Target: a TetR/AcrR-family transcriptional regulator from Lactobacillales (the sequence may be one domain of it).

Target sequence: MNTEEKIIKETISLIDHQGYQSLSLRKLTNSLGLTTGAFYKHFSSKEVLFQRTAQQLSQDFVDSLTFNSKTSPESQLLQIADKLCTEFKNHPQRMDFLFFNPEIKHVYTEKDNHQFQLLNKVNELIKKLSSTDNQDTLFIQIWSFIQGYVYLINNSITQYDDILVKHTLHQLLGGK

Starting binder, 63 residues: MTEKELKKEIFEVFAEMQTLANDFAQKYPGGSASSEDYDEFYKKKYELLLKVHDLVKELKKLQ

Predicted complex (target, then binder):
């Protein structure tokens, strides 16, 4: 594991235990036995580190998905929603950092952010479900629903209902 | 605010986010939105996410 990978891994660990709001470069470098100068050889700022960390978490999430070529795109979106619920339960601080960090532009607010694999995966699925030039606005509608619904479930505001999710996706995809 | 009131408010902010997304899609059919239209949408969405963040922070203080 190279130094950049070690820095990112420790950043995730510190976020998991303390949240991203309390993370300081001093805490991070001290925990790794690095100087601040050594950190800046790899990352120009805390903001750049956070962007790279979000990219890694997004990639890790996608790598954890176990789809085969026979799983329909709609079923894959449902499995992504279910997996997001599980990740929020298991790692609430890192998932809050990834989805709701107000200090860094939220990774899932940009349509064509190829550096964020979860976003690319959702766009890929939507392209398979839509035949036309409404794909961008459909992404906005579907992702807004998934992001919001998962967050409501993980804060015990509503309960997961896969029938509701299926009906909502069906309405957005072809409700006339 | 009570725990129940905070949960209701959080639900309502996410419902507002969905309305924002649906209205954007209806207003700009066929991918007609400009770069500036997307920027305005994401700015409004970001403001609602900040509101959710603050409400969830308050909810956790009661728990």
């Amino acid at each position: 594991m190279n130094t950049e990978e070690k820095i990112i891994k420790e950043t995730i660990s510190l976020i998991d235990h303390q949240g991203y709001q309390s993370l300081s470069l001093r805490k991070l470098t001290n925990s790794l036995g690095l100087t601040t100068g050594a950190f800046y050889k790899h990352f120009s700022s805390k903001e750049v580190l956070f962007q790279r960390t979000a990219q890694q978490l997004s990639q890790d999430f996608v790598d954890s998905l176990t789809f085969n070529s026979k799983t329909s795109p709609e079923s894959q979106l449902l499995q992504i929603a279910d997996k997001l619920c599980t990740e929020f339960k298991n790692h609430p601080q890192r998932m809050d950092f990834l989805f709701f960090n107000p200090e860094i532009k939220h990774v899932y607010t940009e349509k064509d952010n190829h550096q964020f694999q979860l976003l690319n995966k959702v766009n890929e699925l939507i392209k398979k479900l839509s035949s036309t030039d409404n794909q961008d606005t459909l992404f906005i509608q579907i992702w807004s629903f998934i992001q919001g619904y998962v967050y409501l479930i993980n804060n015990s505001i509503t309960q997961y209902d896969d029938i509701l999710v299926k009906h909502t996706l069906h309405q957005l995809l072809g409700g006339k | 605010m009570t725990e129940k009131e905070l949960k209701k408010e959080i639900f309502e902010v996410f419902a507002e986010m969905q309305t924002l997304a649906n209205d954007f899609a209806q207003k700009y059919p066929g991918g007609s939105a400009s770069s500036e239209d997307y920027d305005e949408f994401y700015k409004k969405k970001y403001e609602l996410l900040l509101k959710v963040h603050d409400l969830v922070k308050e909810l956790k203080k009661l728990q």

The structures and binding effects described here are all calculated; none has been measured.

### Round 1: A25Q

The first parent, meaning the best design so far, is the starting binder. A25Q is predicted to be strongly deleterious, so the parent stays. Ala25 lies near the end of the binder's first helix, where its small methyl group rests against the target's Thr137 and Gln141. With Gln25 the model finds no reliable placement for the binder, so no new contacts can be described. A likely reason is size: a long, polar side chain replaces a very small one at a close contact.

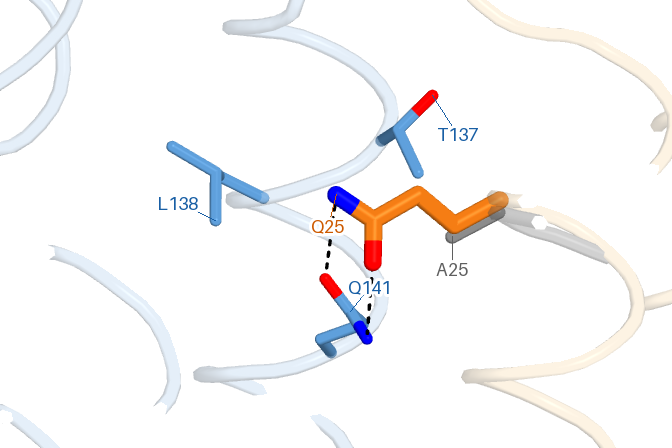
Close-up of A25Q beside the target's Thr137, Leu138 and Gln141, with the old side chain in gray, the new one in orange and the target's residues in blue. The close-ups each come from a single predicted structure, whose polar contacts are dashed; only those that persist from model to model count as bonds in the text.

### Round 2: Y42F

This mutation removes one hydroxyl group from the binder's second helix. By the score it is inferior to the parent, which is kept. Tyr42 packs against the target's Thr109. Phe42 still does so, and also reaches the target's Tyr108 and Ile140. The extra contacts therefore don't explain the result. Losing the polar hydroxyl may carry a cost, but the parent shows no hydrogen bond from it, so this remains a guess.

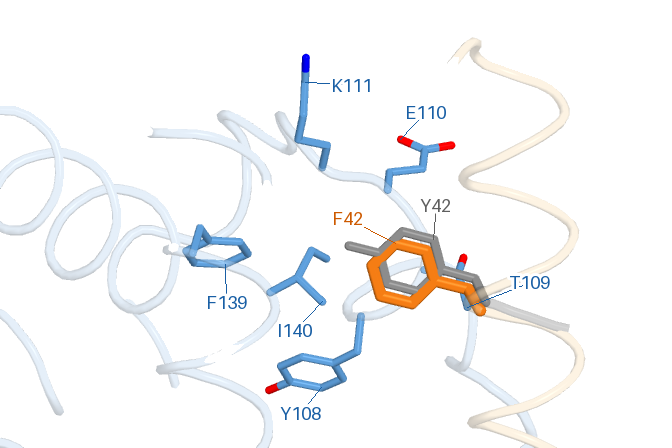
Close-up of Y42F among target residues including Tyr108, Thr109 and Ile140.

### Round 3: Q18R/A25E

Two positions on the first helix change together, each to a charged residue. The pair is far inferior to the parent by the score and is not carried forward. In the parent, the side chain of Gln18 hydrogen-bonds to the backbone of the target's Gln141 and Phe145 and packs on Phe145, while Ala25 sits against Thr137 and Gln141. Neither new residue has a dependable modelled position. Both are larger and charged, which probably suits these close contacts poorly, but the round can't divide the blame between them.

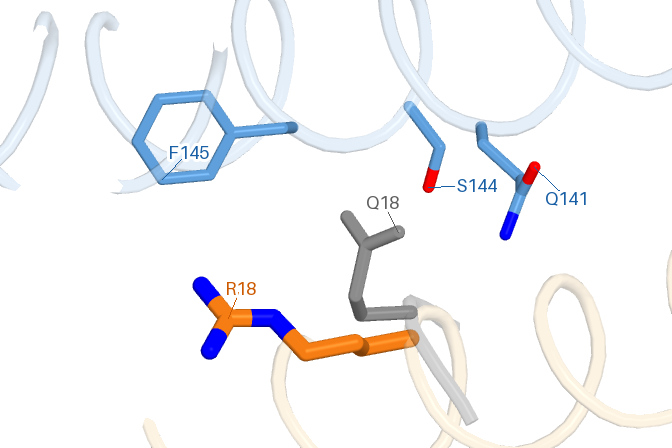
Close-up of Q18R, laid onto the earlier design's pose, with the target's Gln141, Ser144 and Phe145.

### Round 4: K7M/M17S/H53L

This triple mutant is predicted to be highly deleterious, and the parent remains in place. Lys7, near the start of the first helix, packs on the target's Ile157. Met17, further along, makes only slight contact with Ser144, and His53 on the second helix only grazes Asp96 and Phe100. The variant's pose is too uncertain to show what replaces these contacts. Lys7 has the most to lose, since methionine keeps a long chain but drops the positive charge; still, no single mutation can be held responsible.

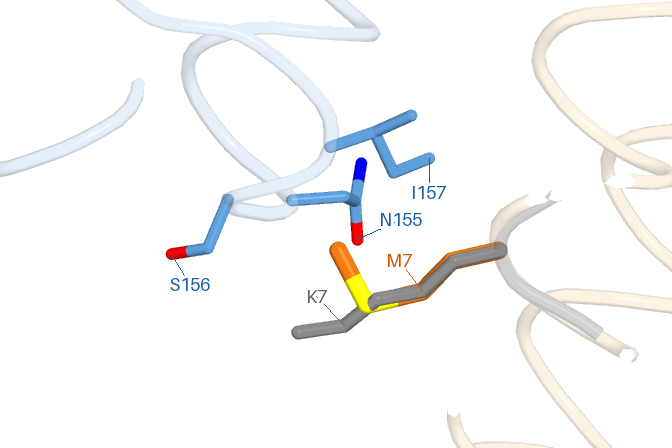
Close-up of K7M, laid onto the earlier design's pose, with the target's Asn155, Ser156 and Ile157.

### Round 5: F11L/F24I/L59A

Here three hydrophobic side chains are trimmed at once. The result is far inferior by the score, and the parent is unchanged. Leu11 keeps the contacts of Phe11 with the target's Leu152 and Ile157. Ile24 holds on to Ile140 but loses the packing that Phe24 had on Thr137. Leu59, near the end of the second helix, brushed Asn155, and Ala59 has no steady contact. Binder Ser32 gains a hydrogen bond to the target's Asp136, evidently not enough to compensate. Less hydrophobic surface is a plausible common cause, though the three effects are not separated.

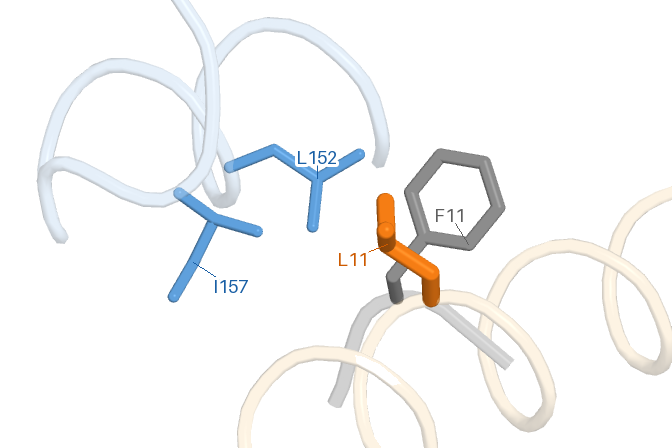
Close-up of F11L against the target's Leu152 and Ile157.

### Round 6: I10S/A25S/Y42F

Compared with the parent, this combination is predicted to be severely deleterious and is dropped. Ile10 packs on the target's Ile157, Ala25 on Thr137 and Gln141, and Tyr42 on Thr109. None of the three replacements can be placed with confidence. I10S puts a small polar group where a greasy side chain met another, which probably weakens that contact. Y42F was already inferior alone, but by a smaller margin, so the other two mutations, or the combination, seem to add to the loss.

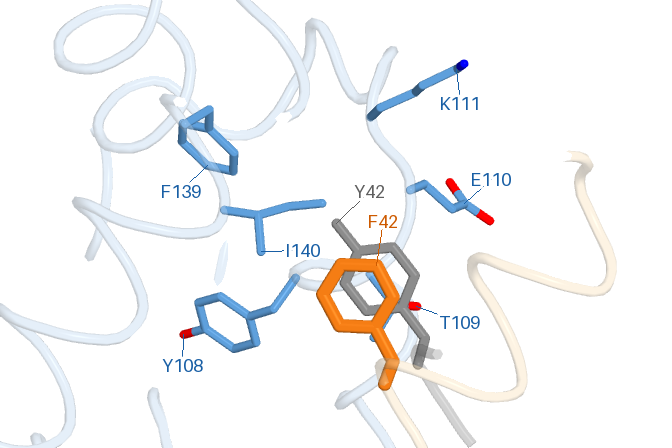
Close-up of Y42F among target residues including Tyr108, Thr109 and Ile140.

### Round 7: K7F

Tested alone, K7F is far inferior to the parent by the score, and Lys7 is retained. The lysine's chain lies against the target's Ile157, near one end of the interface. Phenylalanine might seem a natural partner for isoleucine, yet the model gives no trustworthy pose with it. Hydrophobicity alone evidently doesn't satisfy this position; the loss of lysine's charged, flexible chain may be what matters.

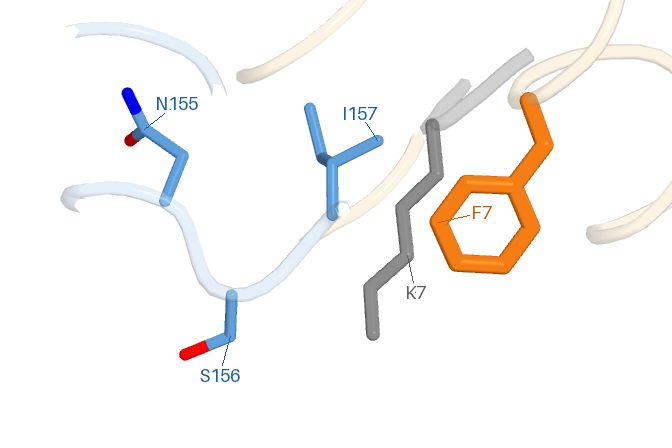
Close-up of K7F with the target's Asn155, Ser156 and Ile157.

### Round 8: K45E/Y46W

These neighbouring mutations on the second helix are together predicted to be very deleterious, so the parent stands. Lys45 hydrogen-bonds to the target's Gln147, and Tyr46 packs on Pro102. In the double mutant neither contact can be traced, because the binder's placement is unreliable. K45E reverses a charge and Y46W introduces a bulkier ring; either could disturb the fit, and the round doesn't tell them apart.

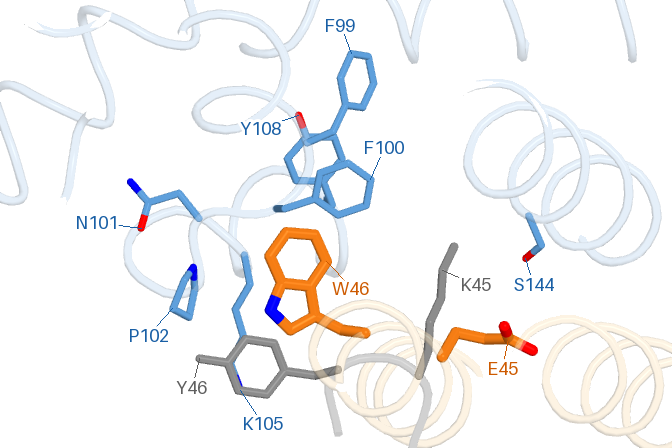
Close-up of Y46W and K45E among target residues including Pro102, Lys105 and Ser144.

### Round 9: M17N/Q18L/H53D

The three mutations together score far below the parent and are discarded. Gln18 is the best-connected of the replaced residues, with side-chain hydrogen bonds to the backbone of the target's Gln141 and Phe145. Met17 and His53 make only slight contacts, with Ser144 and with Asp96 and Phe100 respectively. The variant has no settled pose. Leucine can't form the hydrogen bonds that Gln18 makes, a probable contributor, though the other two changes may also count.

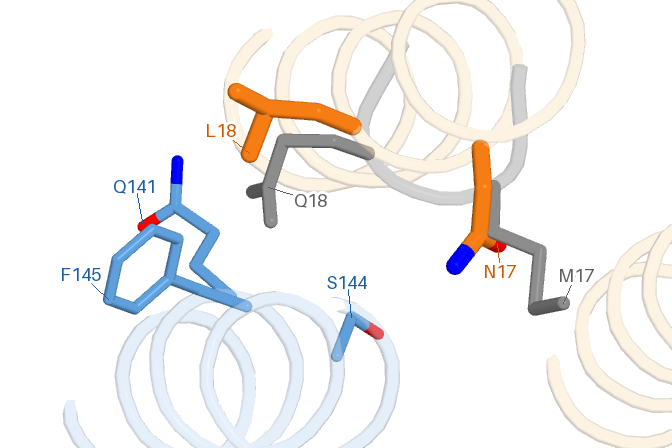
Close-up of Q18L and M17N near the target's Gln141, Ser144 and Phe145.

### Round 10: F11L/F14Y/K61A

By the score this triple mutant is inferior, though not drastically, and the parent is kept. Its contacts hardly move: Leu11 still packs on the target's Leu152 and Ile157, and Tyr14 on Gly148, Tyr151 and Leu152, just as Phe14 does. Lys61, near the binder's end, has no steady contact before or after. The contact pattern gives no clear reason. The hydroxyl added at position 14 may be unwelcome among largely hydrophobic neighbours, but F11L could equally contribute.

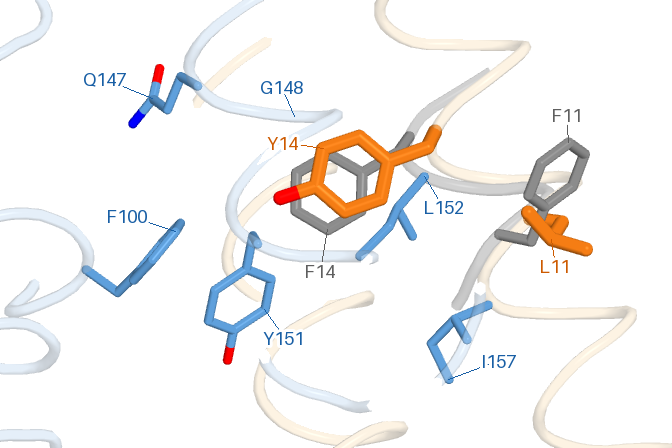
Close-up of F14Y and F11L with target residues including Gly148, Tyr151, Leu152 and Ile157.

### Round 11: P29G/D54A

This pair is predicted to be beneficial and becomes the new parent. Pro29 lies in the loop between the helices, without steady contact with the target; Gly29 lightly touches Asp133, Asn134 and Thr137. Position 54, on the second helix, has no steady contact either way. Glycine is smaller and more flexible than proline, which may let the loop sit closer. The benefit can't be assigned to one mutation, since D54A was never tested separately.

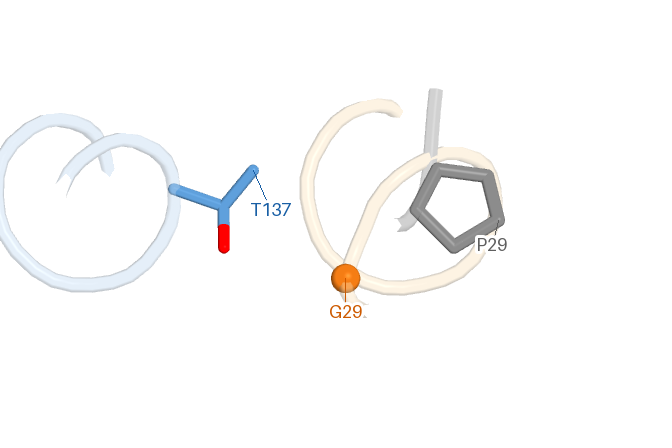
Close-up of P29G beside the target's Thr137.

### Round 12: K7V/Y38Q

Against the new parent, the pair is far inferior by the score and goes no further. In this parent, Lys7 packs on the target's Ile157 and its side chain also hydrogen-bonds to the backbone of Ser156. Tyr38, early in the second helix, packs on Lys111 and Ile140. Neither replacement has a confident position. Valine can't make the lysine's hydrogen bond, and glutamine lacks tyrosine's aromatic ring; both losses may matter, in unknown proportion.

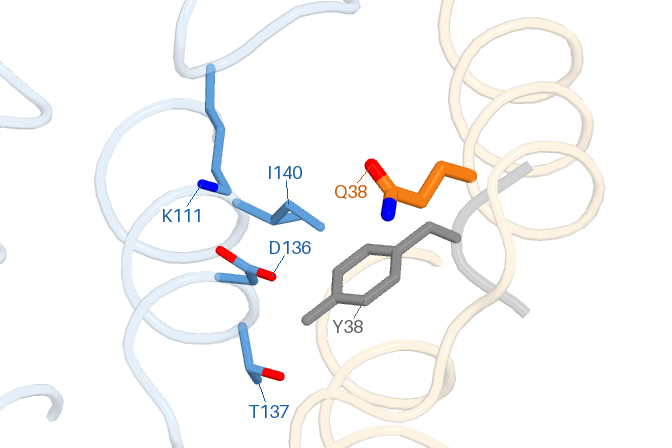
Close-up of Y38Q among the target's Lys111, Asp136, Thr137 and Ile140.

### Round 13: M17I

M17I is superior to the parent by the score and is carried forward. The residue itself does little that is new: Ile17, like Met17, only skims the target's Ser144. Elsewhere, binder Lys45 gains a hydrogen bond to Ser144, while Leu49 loses its packing on Tyr108. The direct contact is too slight to account for the gain, and whether the new hydrogen bond does so is uncertain.

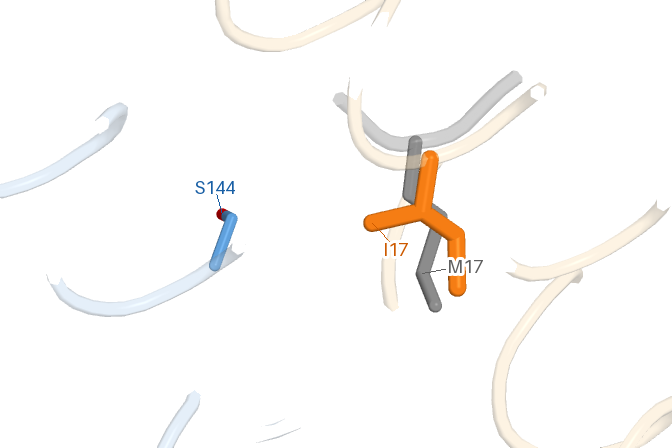
Close-up of M17I beside the target's Ser144.

### Round 14: Y28F/L49F/V52A

Together these mutations are predicted to be beneficial, and the triple mutant is the next parent. Phe28, at the end of the first helix, touches the target's Thr137 as lightly as Tyr28 did. On the second helix, Leu49 only grazed Gln147, whereas Phe49 packs on Phe100 and Tyr151. Ala52 keeps Val52's packing on Tyr151 and adds a hydrogen bond to it from its own backbone. Tyr46 gives up its contact with Pro102. The larger aromatic surface at position 49 is a likely source of gain, but no variant isolates it.

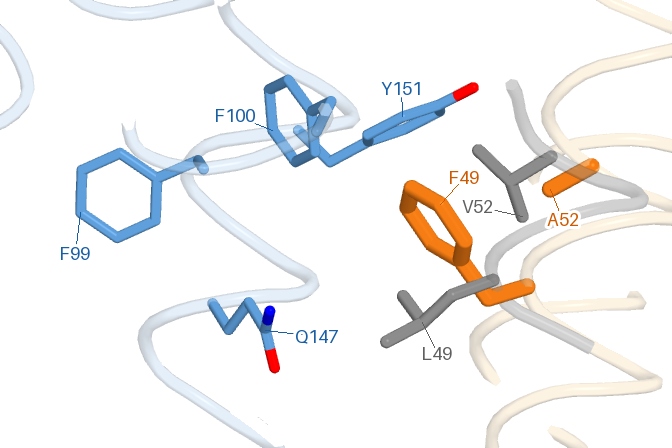
Close-up of L49F and V52A with the target's Phe99, Phe100, Gln147 and Tyr151.

### Round 15: F28I/G29L

This pair, at the junction of first helix and loop, is inferior to the parent by the score and is set aside. Both new side chains pack on the target's Thr137, where Phe28 and Gly29 made only light contact, and Tyr46 regains Pro102. In exchange, Ala21 and Tyr38 lose their packing on Ile140, and Phe24 loses Thr137. The bulkier residue at position 29 may shift the binder away from those contacts, though F28I could also play a part.

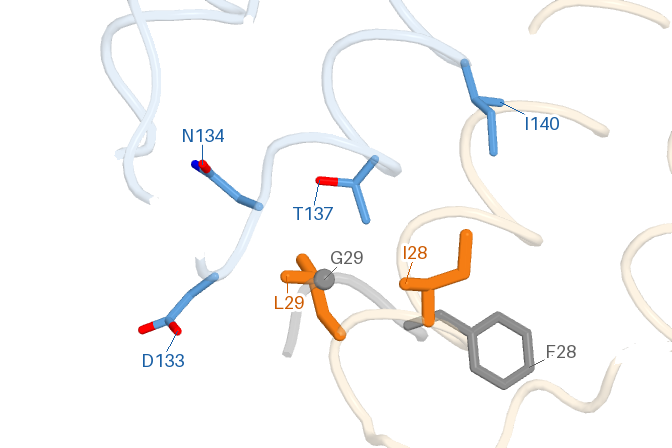
Close-up of G29L and F28I with the target's Asp133, Asn134, Thr137 and Ile140.

### Round 16: E58Q

E58Q is predicted to be neutral, and the parent is retained. Position 58, towards the end of the second helix, has no steady contact with the target as either glutamate or glutamine. Removing a negative charge here appears to make little difference, as might be expected of a residue away from the interface.

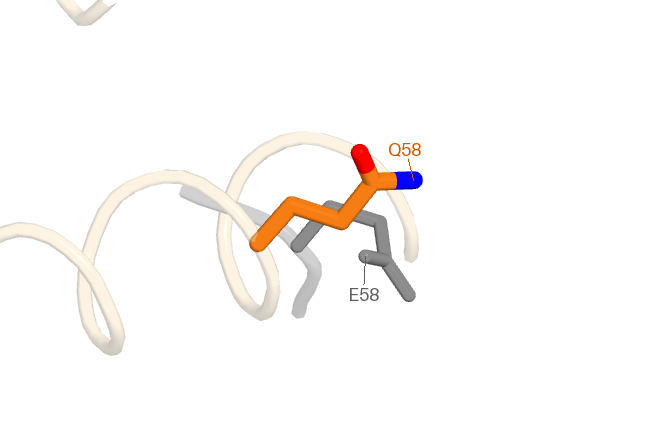
Close-up of E58Q, with no target residue close enough to be drawn.

### The final design

The best design overall is the parent from round 14, which carries M17I, Y28F, P29G, L49F, V52A and D54A. It is predicted to be far superior to the starting binder, with a confidently modelled interface.

Final sequence: MTEKELKKEIFEVFAEIQTLANDFAQKFGGGSASSEDYDEFYKKKYELFLKAHALVKELKKLQ

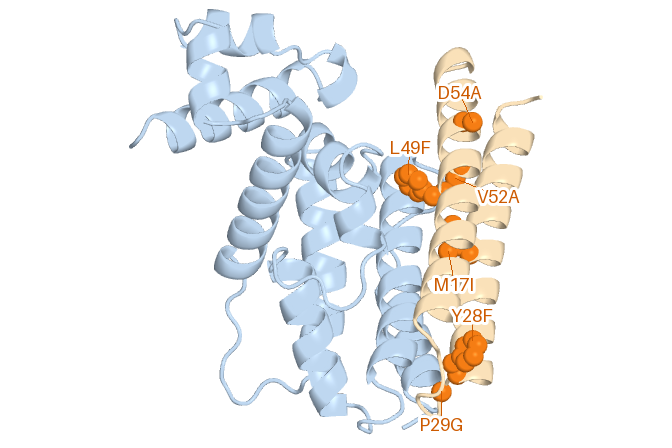
The whole final complex, with the target in pale blue, the binder in pale orange and the side chains that differ from the start as orange spheres.

### What this target favors in a binder

The predictions favor a first helix with a hydrophobic face: Ile10, Phe11 and Phe14 against the target's Ile157, Leu152, Tyr151 and Gly148, and Phe24 against Thr137 and Ile140. Replacements there were tried only in combinations, all of them inferior.

Among these sit more specific positions. Lys7 is best left as lysine: phenylalanine fails alone, and methionine and valine fail in company. Position 25 favors alanine; glutamine alone is strongly deleterious, and the sets containing glutamate or serine fare no better. Gln18 appears valuable for its hydrogen bonds to the target's backbone, though its replacements were never tested singly.

On the second helix, Tyr42 is preferred to phenylalanine, for reasons the contacts leave open. Tyr38 and Lys45 probably deserve keeping, and an aromatic residue at position 49 looks useful beside the target's Phe100 and Tyr151. In the loop, glycine at position 29 accompanies a gain and leucine a loss, each alongside another mutation.

The predictions therefore advise against bulk or charge at position 25, against swapping Lys7 for a hydrophobic residue, and against judging a mutation by its number of contacts alone.